# Tuning a nanobody against a HicA-family toxin

The target is an addiction module toxin of the HicA family, from the Terrabacteria group.

Target sequence: MRLAKAARVLAALERDGWIEVRRRGSHRILVKADVQRVFAYHDTVDLGRSKLVRVAKDFGYSLAELRRMV

Starting nanobody, numbered sequentially along the chain: QVQLVESGGGLVQAGGSLRLSCAASGATDSLILMTWFRQAPGKEREFVAAVDTEDGTPTYLPSVKGRFTISRDNAKNTVYLQMSSLKPEDTAVYYCGGLRPSPRNPGRLKEYWGQGTQVTVSS

Folding the sequences together gives this model.
């Protein structure tokens, strides 16, 4: 099972068009088109499968898609 | 509950300017972000600009950065979008948005939307 740094996942989201519009601590609001979502992981956190599944669901990806983007 | 009312839309020639206003009322101190989105005919609604309601930090869609300015008057609970160097592709209905944290859906936000104001940029 592969871990991904939250910072790398965030960078992948931003490369795919998500724009950070607000940050407080580890909580970020990202927007793409008309969709607005919270990314709430500190940059240094390692995200395992369960957390990557949650991110994928929240941001509208399959897990496979998200893994390929990171 | 929060109500948002946009105004200031209209017809303007390319290269011109408009200032949109969004008056917020109700439980406005719960809002953590105020936004502008737009929807051109036949297209999905897209983000234009946001302002953090606590520190006033603005964020912009790259294609409007340098031409549009979002600002907020805390005393009046009003957000503005100053649009300049307008182009025909800026033609859209512009919607004011407000966000607060959703207590029932962690990781999601409660969204409030205005009715929209039409901006038409003629060549």
């Amino acid at each position: 099972m592969r871990l991904a740094k939250a910072a790398r996942v965030l960078a992948a989201l931003e490369r795919d068009g998500w724009i950070e519009v607000r940050r407080r601590g580890s909580h970020r609001i990202l927007v793409k088109a008309d969709v607005q979502r919270v990314f709430a992981y500190h940059d240094t956190v390692d995200l395992g499968r369960s957390k990557l599944v949650r991110v994928a669901k929240d941001f509208g990806y399959s897990l496979a898609e998200l893994r390929r983007m990171v | 509950q929060v109500q948002l009312v946009e105004s200031g839309g209209g017809l303007v020639q390319a290269g011109g300017s408009l200032r949109l206003s969004c008056a917020a009322s109700g439980a406005t101190d719960s809002l953590i972000l105020m936004t502008w989105f737009r929807q051109a005919p036949g297209k999905e609604r897209e983000f234009v600009a946001a302002v953090d309601t606590e520190d006033g930090t603005p964020t912009y869609l790259p294609s409007v950065k340098g031409r549009f300015t979002i600002s907020r008057d805390n005393a009046k609970n009003t957000v503005y979008l100053q649009m300049s160097s307008l182009k025909p592709e800026d033609t859209a209905v512009y919607y004011c948005g407000g966000l607060r944290p959703s207590p029932r859906n962690p990781g999601r936000l409660k969204e409030y939307w205005g009715q929209g104001t039409q901006v038409t940029v003629s060549s």

Every structure and change in binding described here is a computed prediction, not a measurement.

## 1. What do L33Y and T35N do in CDR1?

The variant comes out far behind the starting design in the prediction. The binder's Leu33 rests against the target's Val21 and Arg22, while its Thr35 only grazes target Gln36. Tyrosine may be too bulky for the leucine's place, but with no reliable pose, neither mutation can be singled out.

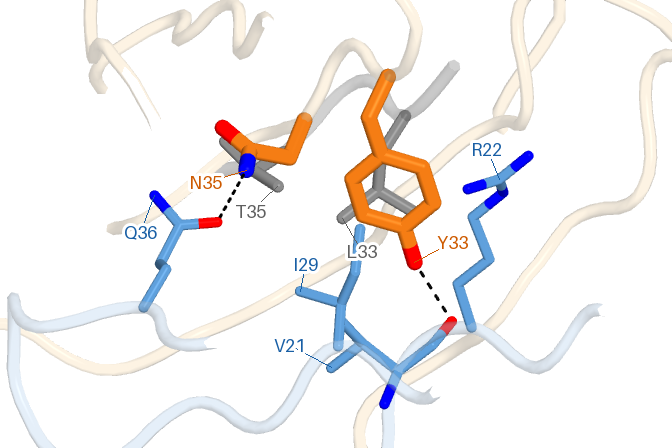
L33Y and T35N near target Val21, Arg22, Ile29 and Gln36, with old side chains gray, new ones orange and target residues blue. Dashes in these pictures mark polar contacts in a single prediction; the text goes by what most predictions agree on, which may be fewer bonds.

## 2. How does L33W in CDR1 fare with D55Q in CDR2?

This pair is expected to hurt badly. Tryptophan puts an even larger ring where the binder's Leu33 meets target Val21, and glutamine removes the charge that pairs its Asp55 with target Arg24. Crowding and lost attraction are both plausible, though the model settles on no convincing complex.

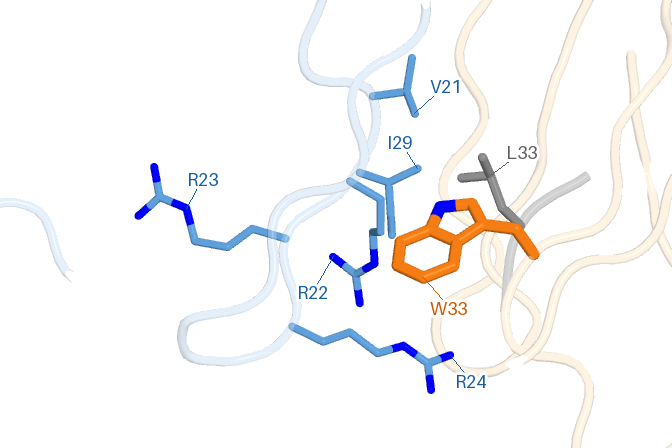
L33W beside target Val21, Arg22, Arg24 and Ile29.

## 3. What follows from I32D in CDR1 and T59W in CDR2?

By the model, binding becomes much less likely. The binder's Ile32 lies against target Arg22 and Ile29 and hydrogen-bonds to Arg22 through its backbone, while its Thr59 touches target Val21. Aspartate gives up a greasy surface and tryptophan demands far more room. The variant's placement is too uncertain to show which matters.

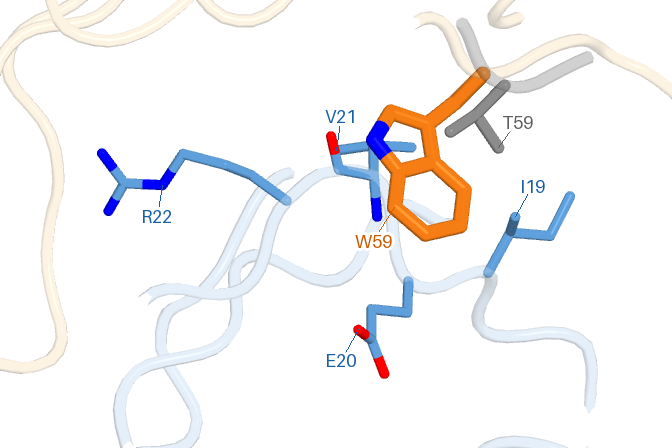
T59W beside target Ile19, Glu20, Val21 and Arg22.

## 4. What is the effect of T59S in CDR2 with L99G in CDR3?

The variant comes out ahead in the prediction and becomes the incumbent, so both mutations carry forward. The binder's Ser59 still touches target Val21, whereas its Gly99 gives up the leucine's contact with target Gln36.

Elsewhere, binder Gly107 gains a backbone-to-backbone hydrogen bond with target Val38, although binder Leu33 and Leu109 each lose some packing. Removing the leucine may let CDR3 settle differently, but neither mutation is tested alone.

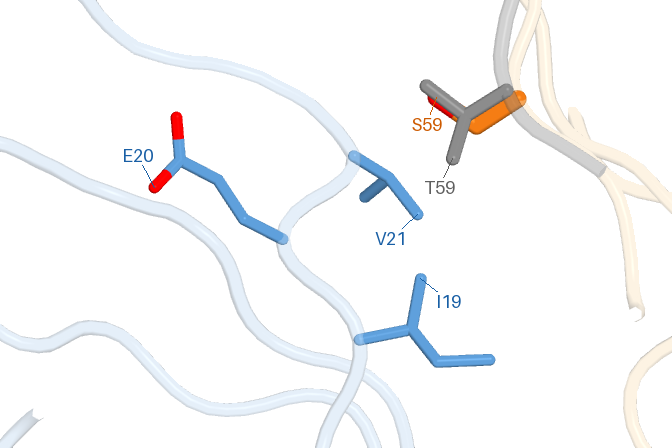
T59S beside target Ile19, Glu20 and Val21.

## 5. How does CDR2 respond to D52W and E54Y?

The prediction puts this variant far behind the incumbent. The binder's Asp52 and Glu54 each form salt bridges with the target's Arg22 and Arg24. Aromatic rings can stack on arginine but cannot balance its charge, a likely reason that no dependable pose emerges.

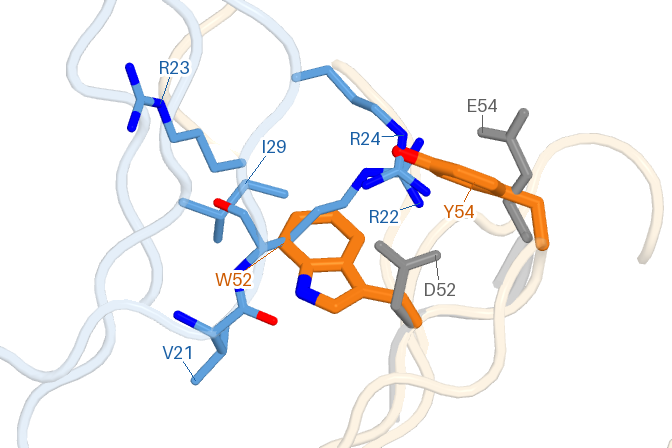
D52W and E54Y, laid onto the earlier design's pose, near target Arg22, Arg24 and Ile29.

## 6. What happens with S59F in CDR2 and R108G in CDR3?

A large loss of binding is predicted. Phenylalanine adds bulk where the binder's Ser59 meets target Val21. Glycine removes binder Arg108, which lies against target Arg37 despite their like charges. Any relief from repulsion seems to be outweighed, though without a trustworthy structure the cause stays open.

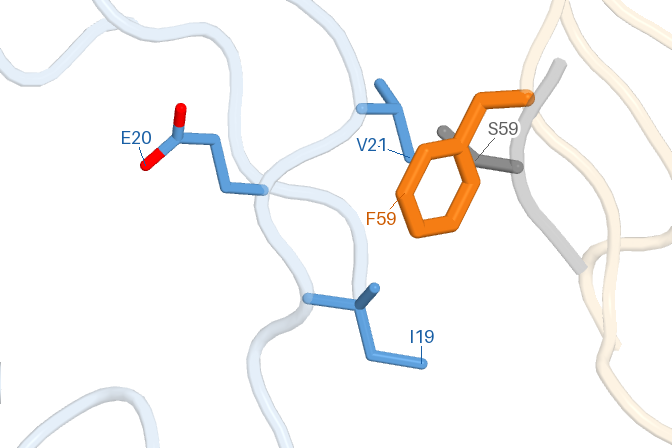
S59F beside target Ile19, Glu20 and Val21.

## 7. What do T53S and S59T change in CDR2?

The variant comes out about level in the prediction, and the incumbent stays. The binder's Thr53 only brushes target Arg22, and serine there makes no lasting contact. Its restored Thr59 touches target Val21 just as serine does.

Either small hydroxyl residue therefore seems acceptable at 59. That hints that L99G mattered more in variant 4, though T53S clouds the comparison.

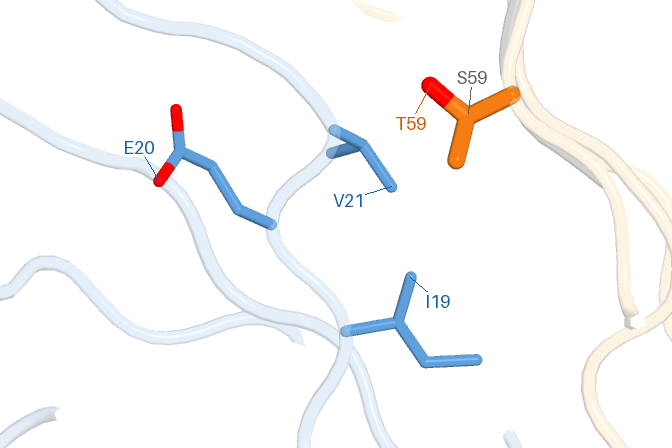
S59T beside target Ile19, Glu20 and Val21.

## 8. How does E54D in CDR2 combine with G107N in CDR3?

Together they are expected to hurt. The binder's Asp54 keeps the salt bridges to target Arg22 and Arg24. Its Asn107 retains the backbone bond to target Val38 and adds packing and a hydrogen bond with target Asp58. These contacts do not explain the setback, though the shorter acid may reach the arginines with poorer geometry.

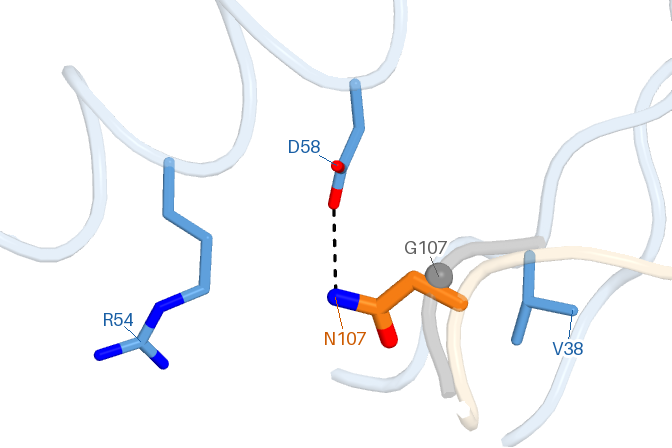
G107N near target Val38, Arg54 and Asp58.

## 9. What comes of L109S and E111S in CDR3?

This variant is far less likely to bind, by the model. The binder's Leu109 packs against target Ile29 and Gln36. Serine keeps Gln36 and gains a backbone hydrogen bond to target Arg37, but no longer reaches Ile29. Binder position 111 only skims the target with either residue.

Lost hydrophobic packing is a reasonable suspect, especially as the binder's framework Phe37 also leaves target Val31 and Gln36.

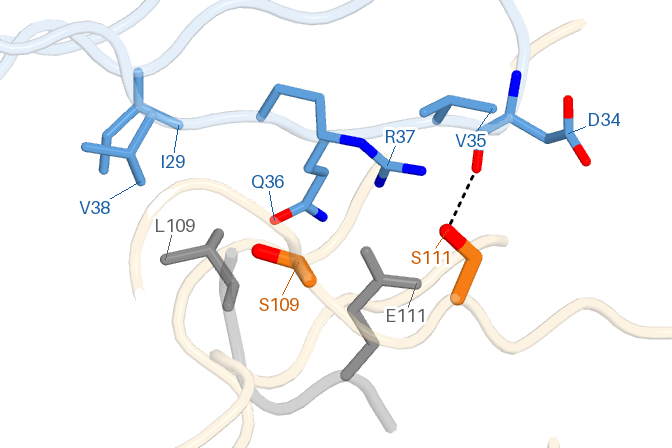
L109S and E111S near target Ile29, Asp34, Gln36, Arg37 and Val38.

## 10. Where do E54Y and S59F together leave CDR2?

They leave the design far behind in the prediction. The binder's Tyr54 leans on target Arg24 in place of the glutamate's salt bridges, and neighboring Asp55 loses its own bridge to Arg24. Binder Phe59 reaches target Ile19 as well as Val21, while framework Phe47 loses Ile19.

The new ring may merely displace an existing contact, which would do little to repay the lost charge pairing.

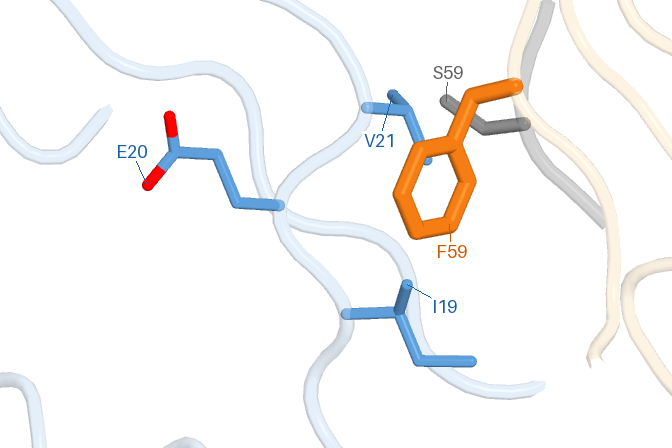
S59F beside target Ile19, Glu20 and Val21.

## 11. What is the result of R108G with E111M in CDR3?

The mutations are expected to hurt considerably. The binder's Gly108 gives up the arginine's packing with target Arg37 and scarcely reaches target Val38. Its Met111 settles against target Gln36, which binder Phe37 no longer touches.

Arginine's packing may be worth more than its repulsion costs, or glycine may loosen the loop. Methionine could also share the blame.

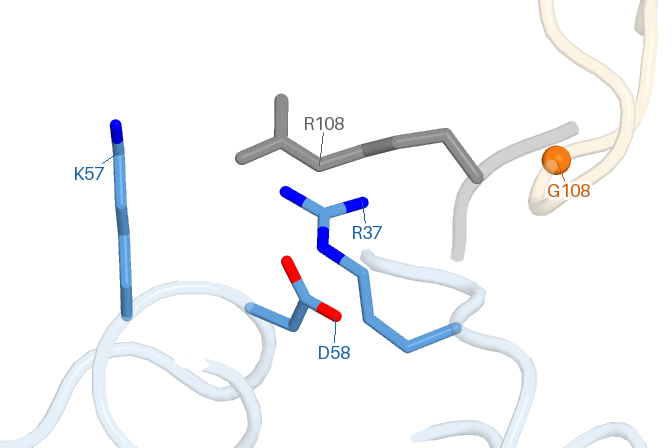
R108G near target Arg37, Lys57 and Asp58.

## 12. How do L33G in CDR1 and G107S in CDR3 play out?

Predicted binding drops sharply, and no credible pose is found. Glycine strips away the side chain that binder Leu33 sets against target Val21. Serine at binder position 107 could in principle keep the backbone bond to target Val38, so suspicion leans toward L33G. With variants 1 and 2, this suggests that leucine is about the right size.

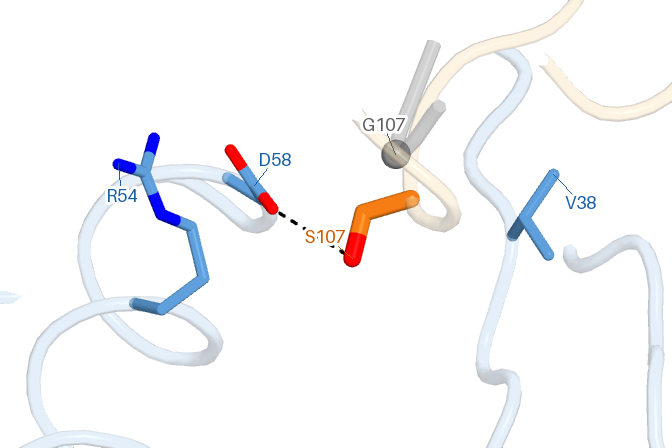
G107S near target Val38, Arg54 and Asp58.

## 13. What does D52Y in CDR2 do alongside E111T in CDR3?

By the model, the variant is much less likely to bind, and its position on the target is unresolved. The binder's Asp52 packs against target Arg22 and pairs with both Arg22 and Arg24, whereas its Glu111 hardly meets the target. Exchanging that well-placed acid for a neutral ring is the likelier cause.

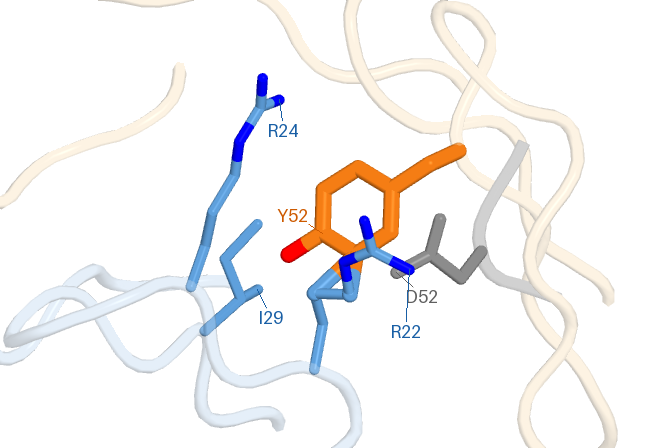
D52Y near target Arg22, Arg24 and Ile29.

## 14. How does CDR3 take L109H and E111G?

The variant falls far behind in the prediction. The binder's His109 keeps target Ile29 and Gln36, adds Val38, and hydrogen-bonds to Gln36, while its Gly111 has no stable contact.

The framework loses ground, however: binder Phe37 leaves target Val31 and Gln36, and binder Phe47 loses its backbone bond to target Ala33. Local gains may come at the expense of the wider fit, and a polar ring may suit Ile29 less well than leucine.

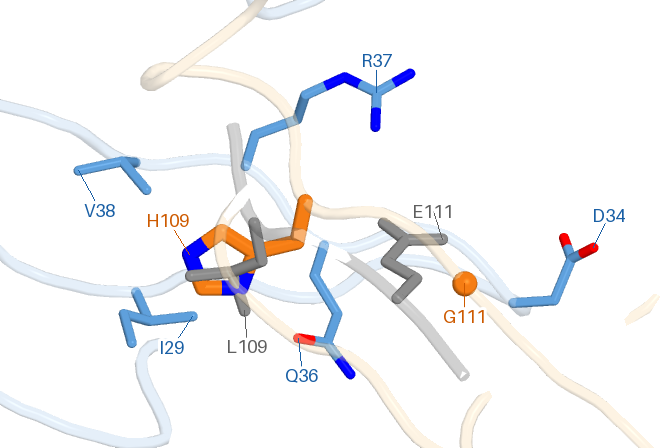
L109H and E111G near target Ile29, Asp34, Gln36, Arg37 and Val38.

## 15. What about I32Y in CDR1 with E54D in CDR2?

This combination is expected to hurt. The binder's Tyr32 preserves the isoleucine's contacts with target Arg22 and Ile29, and its Asp54 still pairs with target Arg22 and Arg24, so the contacts offer no clear explanation. Variant 8 shares E54D and also trails, which suggests, without isolating it, that glutamate's extra reach is useful.

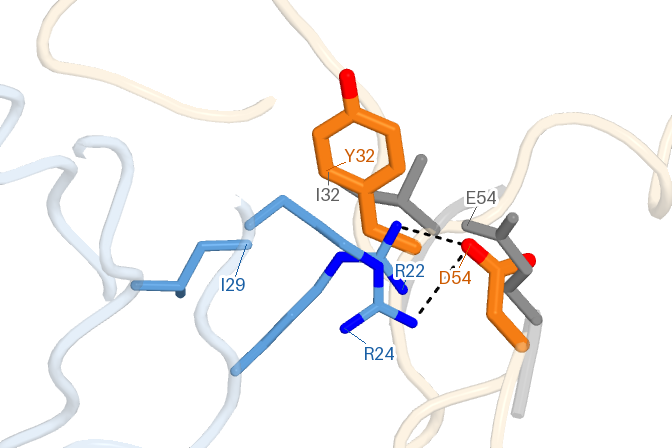
I32Y and E54D near target Arg22, Arg24 and Ile29.

## 16. What follows from D52S in CDR2 and R108I in CDR3?

The model makes binding far less likely. The binder's Ser52 hydrogen-bonds to target Arg22 but forfeits the aspartate's salt bridges. Its Ile108 keeps the packing against target Arg37 without the like charge.

Since even a small neutral residue at 52 accompanies a large loss, charge probably matters there as well as size, although R108I may contribute.

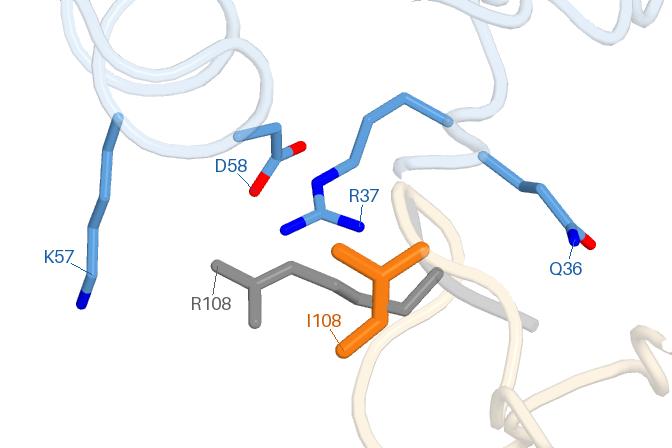
R108I near target Gln36, Arg37, Lys57 and Asp58.

## 17. How do G107T and E111Q fare in CDR3?

The variant comes out ahead in the prediction, and both mutations pass into the new incumbent. The binder's Thr107 keeps the backbone bond to target Val38 and adds packing against target Asp58. Its Gln111 hydrogen-bonds to target Gln36, which the glutamate only grazed. Binder Ser59 gains a hydrogen bond to the backbone of target Glu20, though binder Phe37 loses target Val31 and Gln36.

Threonine may steady the loop, and glutamine removes a negative charge near target Asp34. The credit cannot be divided: Asn107 also reaches Asp58, yet its variant, which carries E54D, trails.

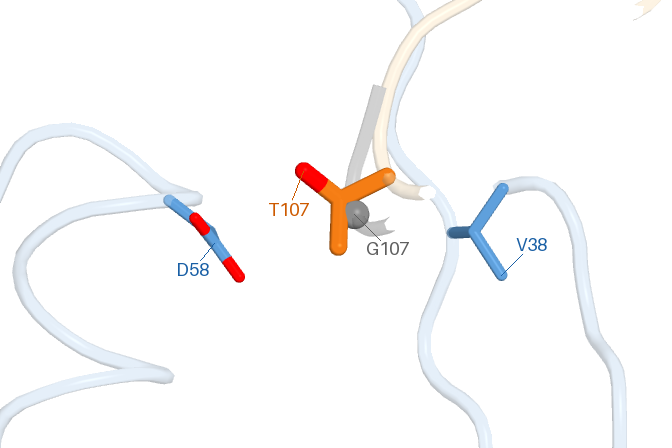
G107T beside target Val38 and Asp58.

## The resulting design

Variant 17 is the best overall, carrying T59S, L99G, G107T and E111Q. It comes out far ahead of the starting nanobody in the prediction, with a confidently modelled interface.

Final sequence: QVQLVESGGGLVQAGGSLRLSCAASGATDSLILMTWFRQAPGKEREFVAAVDTEDGTPSYLPSVKGRFTISRDNAKNTVYLQMSSLKPEDTAVYYCGGGRPSPRNPTRLKQYWGQGTQVTVSS

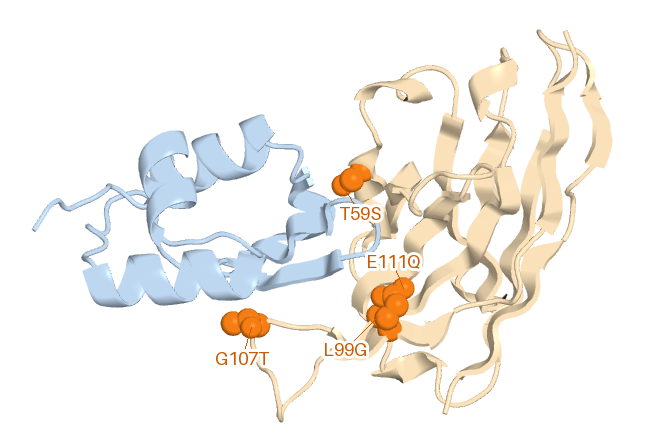
The whole final complex, with the target pale blue, the binder pale orange and side chains that differ from the start as orange spheres.

## What does this target want from a binder?

The predictions favor acids facing the target's Arg22 and Arg24: aspartate at binder positions 52 and 55, and glutamate at 54. They also favor medium-sized hydrophobic residues over the target's strands, with binder Ile32 against Arg22, Leu33 on Val21 and Leu109 on Ile29. Binder position 59 suits a small serine or threonine beside target Val21. The binder's framework Phe47, never varied, covers target Ile19, Val21 and Val31, while its Arg45 pairs with target Asp34.

In CDR3, the favored arrangement combines Gly99, a Thr107 whose backbone bonds to target Val38, Arg108 against target Arg37, and a neutral Gln111 that hydrogen-bonds to target Gln36.

The predictions argue against neutralizing the CDR2 acids, placing large rings at binder positions 33 or 59, reducing 33 or 108 to glycine, and making 109 polar. Because every variant changes a pair of residues, these preferences are inferences, and extra contacts alone are no guide to better predicted binding.